The starting design is a helical minibinder of 93 residues, set against a transcriptional regulator of the HxlR family.

Target sequence: MKNFHHAENCPIRDILSRLSSKWAMLILITLDANEVMRFNDLQKSIGDISQRMLSVTLRTLEADGLIGRKAYPEIPPRVEYSLTPRGLSLIPYLEGLVGWALANMPQIMNEREEKVV

Starting binder: DIDEIALALLSYRVAKALRPERGEAFAYLARDDEEGKEEFKALVRRYIRRLAESDPSARDIIAENPGLEEQLVERVYSDWKAALERRLERENQ

The binder's first helix lies across the target's Ile29, Ala33 and Val98 and forms salt bridges with its Asp32 and Glu95. The fifth helix meets a more polar patch around the target's Asn34, Arg38, Asp41 and Ser45. All structures and binding changes here come from a computational model, and none is measured.

## Design 1: Glu4, Arg13 and Lys16

What happens if the binder's Glu4 goes to Val, Arg13 to Asn and Lys16 to Arg? Glu4 pairs with the target's Lys22 but sits near its like-charged Asp48. Arg13 grazes the target's Gly99 and Leu102, while Lys16 bridges to Asp32 and Glu95.

Prediction: Binding is weaker in the model. No reliable pose emerges, so the cause is unclear and the starting design remains the current lead.

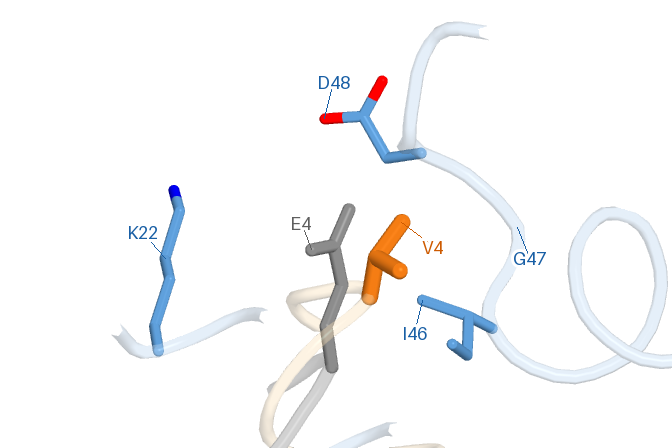
Glu4 to Val near Lys22 and Asp48, with the old side chain gray, the new one orange and target residues blue. Dashes in these pictures mark polar contacts in a single prediction; the text follows the consensus of the predictions, so the two can differ.

## Design 2: Leu9 and Arg19

How about Leu9 to Ile with Arg19 to Gly? Leu9 rests on the target's Val98, and Arg19 hydrogen-bonds to the backbone of its Asp32.

Prediction: The pair underperforms in silico, with its placement uncertain. Glycine removes the arginine side chain and may loosen the helix.

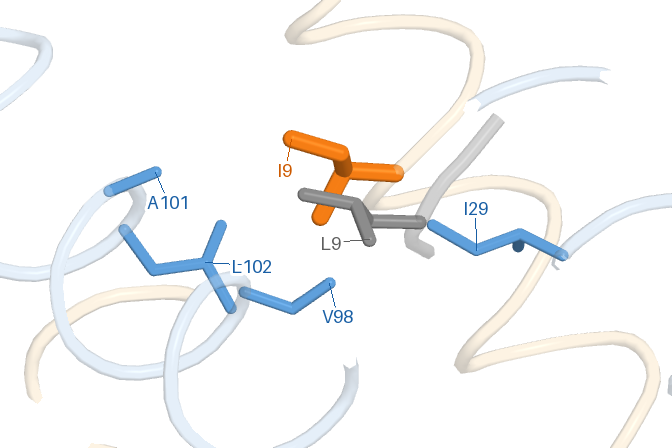
Leu9 to Ile beside the target's Ile29, Val98 and Leu102.

## Design 3: Leu9 and Ser78

What follows from Leu9 to Asp, against the target's Val98, plus Ser78 to Met, at a position with no steady contact?

Prediction: These changes are predicted to destabilize the complex severely. The pose is unresolved, but pressing a charge against a hydrophobic surface is probably costly.

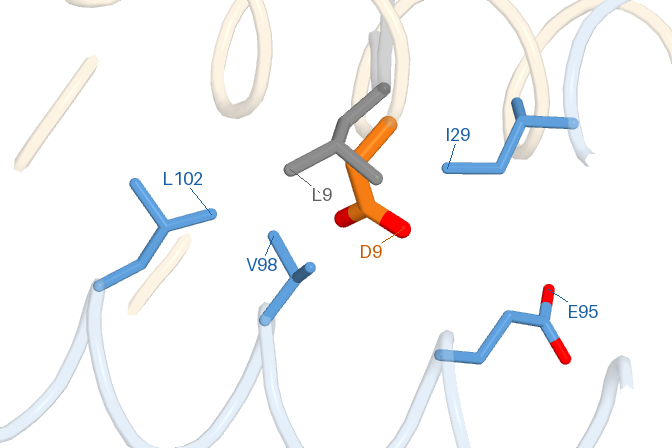
Leu9 to Asp near the target's Ile29, Glu95 and Val98.

## Design 4: Leu9 and Ser57

Next, what about Leu9 to Ala and Ser57 to Gln? The leucine covers the target's Val98, and the serine brushes its Leu102 and Ala103.

Prediction: This design is less likely to bind, by the model, which cannot place it confidently. Alanine may be too short to cover Val98.

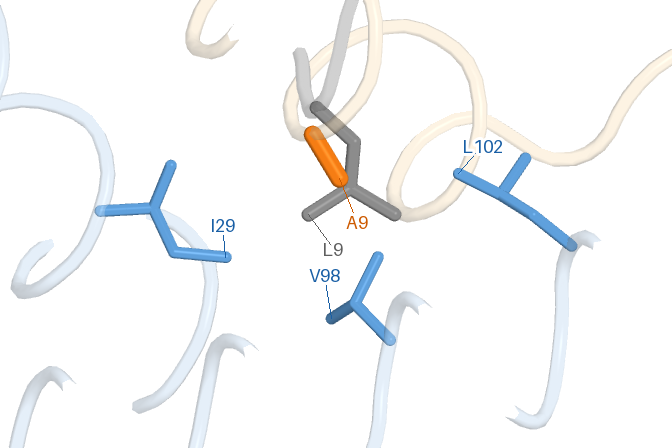
Leu9 to Ala facing the target's Ile29, Val98 and Leu102.

## Design 5: Arg19 and Asp79

How do Arg19 to Pro and Asp79 to Asn fare? Arg19 bonds to the target's Asp32 backbone, while Asp79 leans on its Asn34 and hydrogen-bonds to Ser45.

Prediction: Predicted binding is reduced, with no dependable pose. Proline lacks a backbone hydrogen to donate and could distort the first helix.

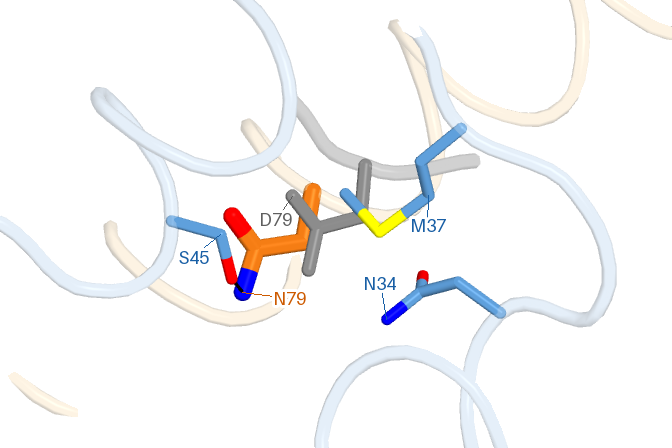
Asp79 to Asn near the target's Asn34, Met37 and Ser45.

## Design 6: Ala15 and Ser57

What if Ala15 goes to Pro and Ser57 to Asp? Both make only glancing contact, Ala15 with the target's Ala33 and Ser57 with its Leu102 and Ala103.

Prediction: Predicted binding is much weaker. The geometry is uncertain, though a proline within the first helix is a plausible cause.

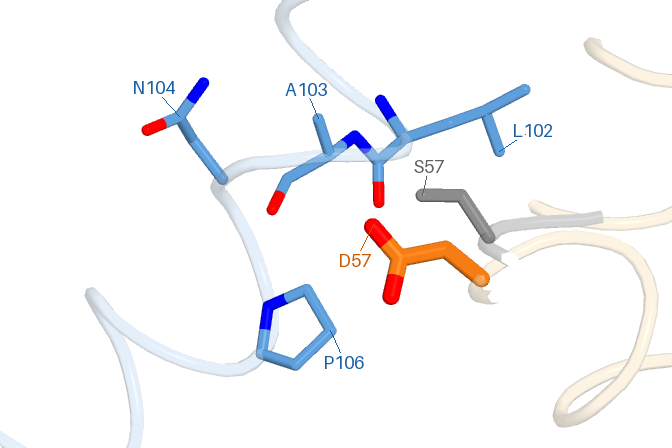
Ser57 to Asp near the target's Leu102, Ala103 and Pro106.

## Design 7: Arg22 and Ser57

And if Ser57 to Asp, beside the target's Leu102 and Ala103, comes with Arg22 to Glu? The binder's Arg22 forms a salt bridge with the target's Glu35.

Prediction: The combination underperforms in silico and finds no convincing pose. Reversing the charge probably turns attraction to Glu35 into repulsion.

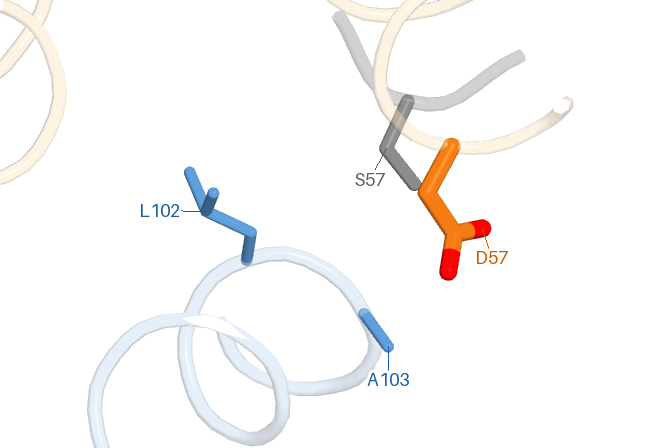
Ser57 to Asp next to the target's Leu102 and Ala103.

## Design 8: Leu9 and Lys16

What comes of Leu9 to Phe and Lys16 to Thr? Leu9 touches the target's Val98, and Lys16 pairs with its Asp32 and Glu95.

Prediction: Modelled binding is weaker, and the arrangement is unclear. Threonine cannot form those salt bridges, and the phenylalanine ring may crowd the interface.

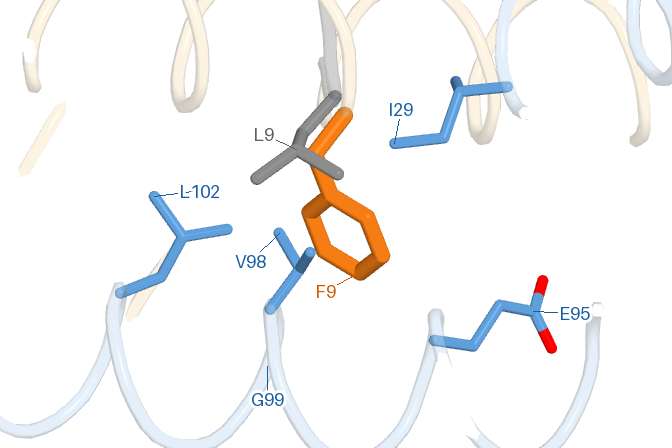
Leu9 to Phe among the target's Ile29, Val98 and Leu102.

## Design 9: Lys16 and Arg86

How about Lys16 to Tyr with Arg86 to Leu? Lys16 bridges to the target's Asp32 and Glu95. Arg86 bridges to its Asp41, lies against Val36 and Met37, and hydrogen-bonds to the Val36 backbone.

Prediction: The changes are predicted to destabilize the complex. With no trustworthy pose, the loss of both charged partners for the target's acids is only a likely explanation.

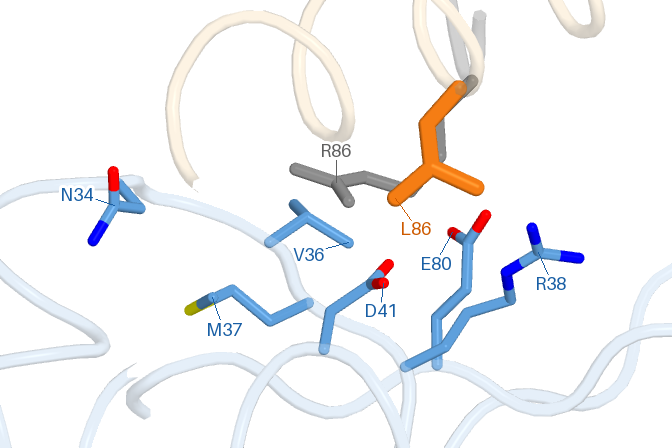
Arg86 to Leu near the target's Val36, Met37 and Asp41.

## Design 10: Leu9 and Ser57

What about Leu9 to Glu, facing the target's Val98, together with Ser57 to Gln, at the edge of its Leu102 and Ala103?

Prediction: Predicted binding is sharply reduced, with no settled pose. Design 4 shares Gln57 and loses less with alanine at position 9, which points to the acid as the added burden.

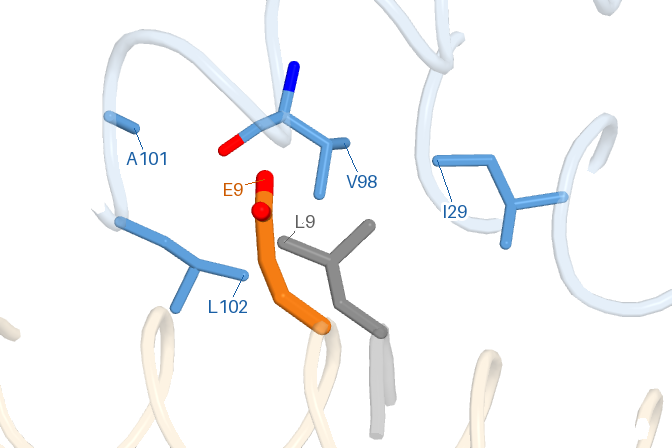
Leu9 to Glu near the target's Ile29, Val98 and Leu102.

## Design 11: Glu4 and Ser57

What do Glu4 to Val and Ser57 to Gly do together? Glu4 lies between the target's oppositely charged Lys22 and Asp48, and Ser57 skims its Leu102 and Ala103.

Prediction: Predicted binding is improved, and this becomes the current lead. Val4 rests against Asp48, giving up the salt bridge but perhaps relieving repulsion. Gly57 keeps the light contacts and also grazes the target's Pro106. Val4 appeared in the unsuccessful Design 1 too, so its companions evidently matter.

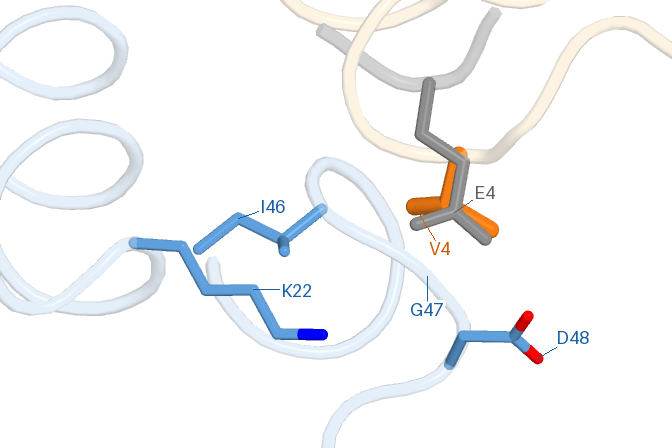
Glu4 to Val beside the target's Lys22, Ile46 and Asp48.

## Design 12: Leu7 and Asp79

With Val4 and Gly57 in place, what about Leu7 to Arg and Asp79 to Asn? Leu7 has no steady partner, while Asp79 contacts the target's Asn34 and Ser45.

Prediction: Predicted binding is essentially unchanged, so the current lead stays. Asn79 preserves both contacts, and Arg7 only brushes the target's Ile46 and Gly47. Elsewhere, the binder's Arg75 bonds to the Lys44 backbone and its Glu89 pairs with Arg78, to no evident net benefit.

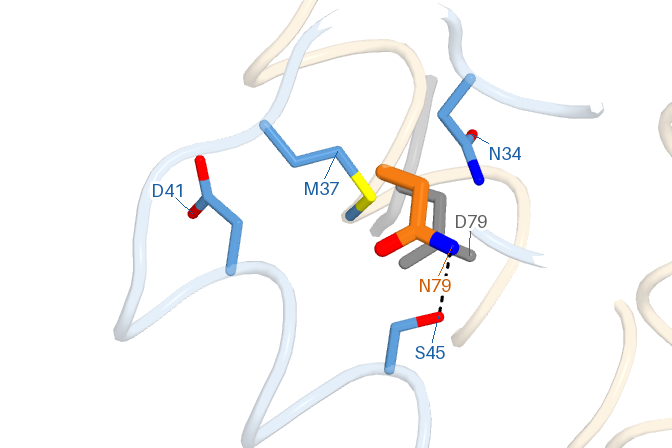
Asp79 to Asn near the target's Asn34, Asp41 and Ser45.

## Design 13: Val4, Tyr12 and Arg86

What if Val4 goes to Met, Tyr12 to Asn and Arg86 to His? Val4 touches the target's Asp48. Tyr12 covers its Ile29 and Ala33 and hydrogen-bonds to Asp32 and Glu95. Arg86 contacts the target's Val36, Met37 and Arg38 and bridges to Asp41.

Prediction: This design far outperforms the current lead in silico and replaces it. Met4 nestles against the target's Lys22, Trp23, Leu26 and Ile46. Asn12 stays on Ile29 and Ala33, bonding to Asp32 and the Ile29 backbone, while His86 hydrogen-bonds to Arg38 and Asp41.

The binder's Ile5, Ala6 and Leu9 gain contacts with the target's Val98, Leu102 and Glu95 respectively, as its Arg13 leaves Val98. A longer hydrophobic side chain at 4 and less bulk at 12 may seat the helix better, though no single change can take the credit.

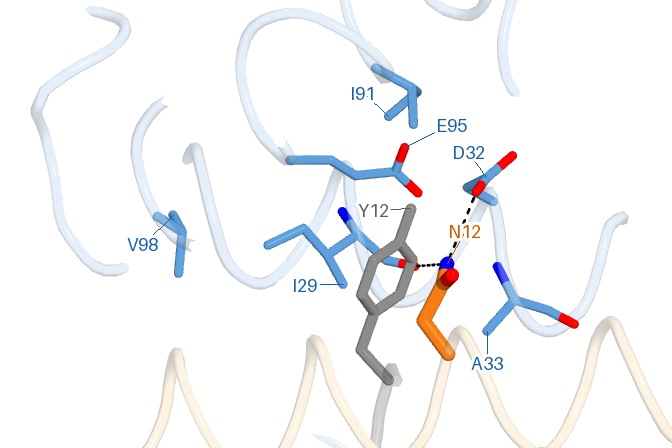
Tyr12 to Asn near the target's Ile29, Asp32, Ala33 and Glu95.

## Design 14: Ala8 and Asp79

How does the current lead respond to Ala8 to Val and Asp79 to Asn? Ala8 lightly touches the target's Leu26 and Ile29, and Asp79 hydrogen-bonds to its Asn34 and Ser45.

Prediction: The pair is predicted to destabilize the complex greatly. Val8 meets the target's Leu26 and Ile46, while Met4 loses both, along with Trp23. Asn79 keeps only Ser45, and Asn12 gains the target's Thr30. Since Asn79 was tolerated in Design 12, valine displacing the methionine is the likelier cause.

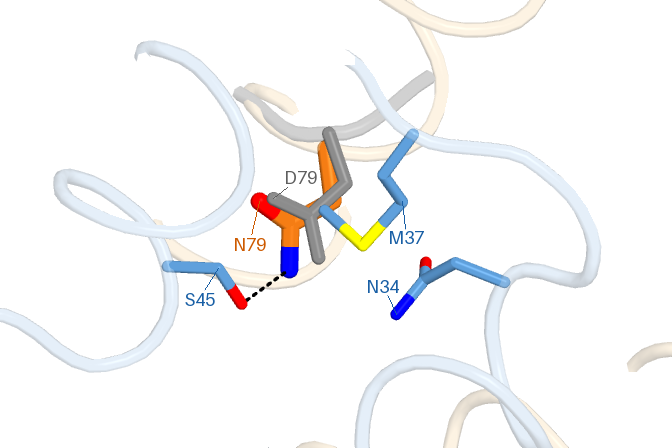
Asp79 to Asn beside the target's Asn34, Met37 and Ser45.

## Design 15: Leu9 and Asn12

What about Leu9 to Ile and Asn12 to Ser? Leu9 now lies against the target's Glu95 and Val98, and Asn12 engages its Ile29, Asp32 and Ala33.

Prediction: Predicted binding is stronger, making this the current lead. Ile9 adds Ile29 to its contacts, while Ser12 gives up the hydrogen bonds and touches only Ala33. The smaller serine may leave room for isoleucine, which in Design 2 came with Tyr12 and Gly19 instead.

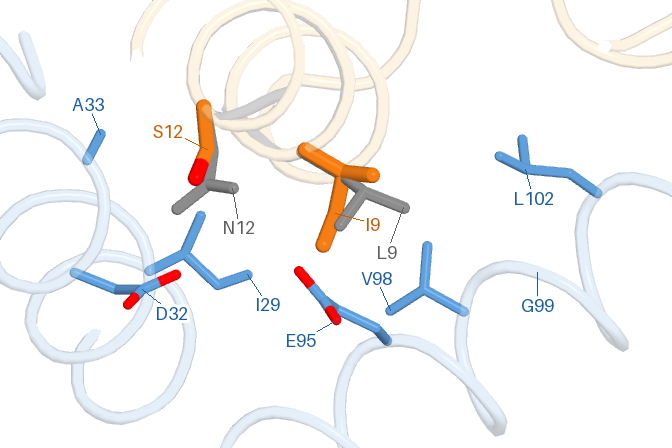
Leu9 to Ile and Asn12 to Ser near the target's Ile29, Ala33 and Val98.

## Design 16: Ser12 and Arg19

What follows from Ser12 to Met and Arg19 to Tyr? Ser12 sits on the target's Ala33, while Arg19 bonds to the backbone of its Asp32 and Ala33 and rests on Glu35.

Prediction: The design is far less likely to bind, by the model. Met12 spreads over the target's Ile29, Asp32, Ala33 and Glu95, and Tyr19 trades the backbone bonds for one to Glu35. The binder's Lys16 stops packing against Asp32, and its Arg22 loses the Glu35 salt bridge. Either change could be upsetting this polar network.

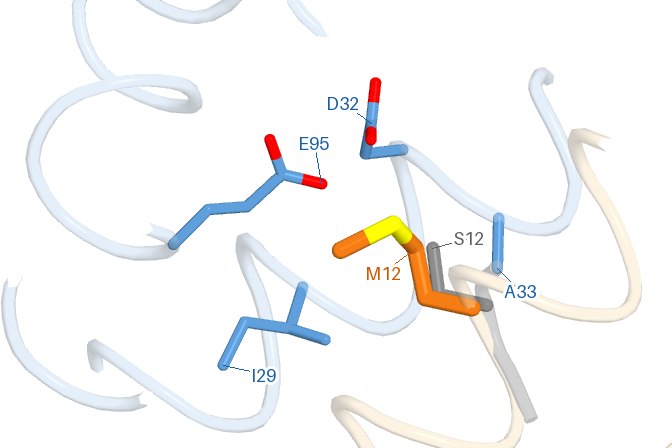
Ser12 to Met among the target's Ile29, Asp32, Ala33 and Glu95.

## Design 17: Ala8 and Ser12

How do Ala8 to Val and Ser12 to Tyr fare? Ala8 skims the target's Leu26 and Ile29, and Ser12 touches its Ala33.

Prediction: Predicted binding is greatly reduced. Val8 presses on Leu26 and Ile29, and Tyr12 recovers its original contacts. Nearby, Ile9 loses the target's Ile29, Met4 loses Lys22, and Ile5 shifts from Val98 to Lys22. The binder's Leu10 and Ile61 pick up Leu102 and Met105, but the added bulk seems to push the first helix out of position.

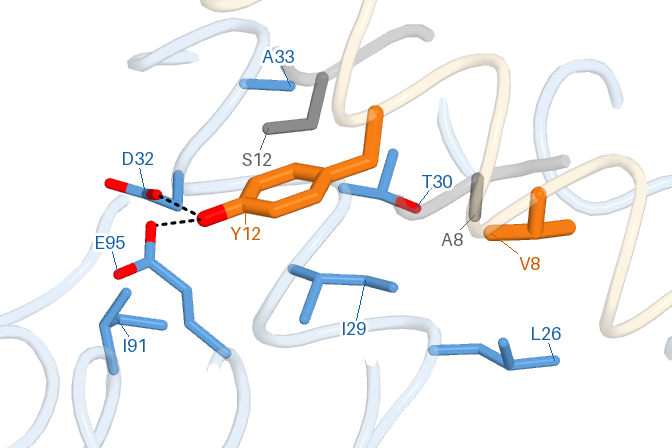
Ser12 to Tyr and Ala8 to Val near the target's Leu26, Ile29, Asp32 and Glu95.

## What the target wants

Design 15 is the best overall, with a confidently modelled interface and much stronger predicted binding than the start. It carries Glu4 to Met, Leu9 to Ile, Tyr12 to Ser, Ser57 to Gly and Arg86 to His.

Final binder: DIDMIALAILSSRVAKALRPERGEAFAYLARDDEEGKEEFKALVRRYIRRLAESDPGARDIIAENPGLEEQLVERVYSDWKAALEHRLERENQ

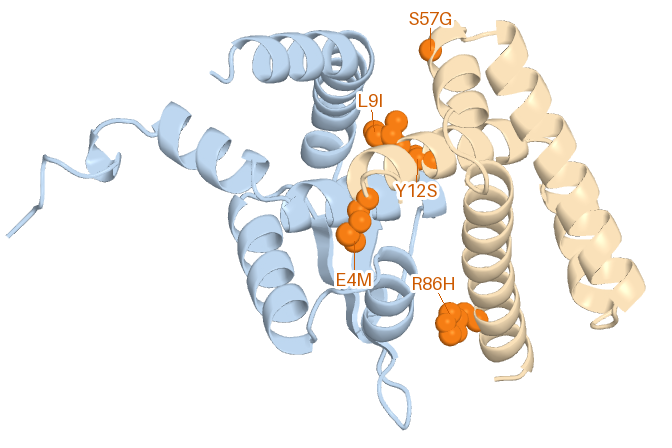
The final complex, with the target pale blue, the binder pale orange and side chains that differ from the start as orange spheres.

The predictions favor a closely seated first helix. Binder position 4 suits a long hydrophobic side chain that reaches the target's Trp23, Leu26 and Ile46, and positions 5 and 9 suit branched ones that share its Val98. Small residues are favored at 8 and 12, where extra contacts can come at the expense of neighbors. Glycine at 57 is part of a gain, though never tested alone.

Around that core, the predictions favor keeping the binder's Lys16, Arg19 and Arg22 facing the acidic patch of Asp32, Glu35 and Glu95. On the fifth helix, they favor hydrogen-bonding side chains: Asp79 for the target's Asn34 and Ser45, and His86 for its Arg38 and Asp41.

Since every change was made alongside others, the warnings are inferences too. The predictions argue against an acid at 9, proline in the first helix, added bulk at 8 or 12, and removing the positive charges that meet the target's acidic patch.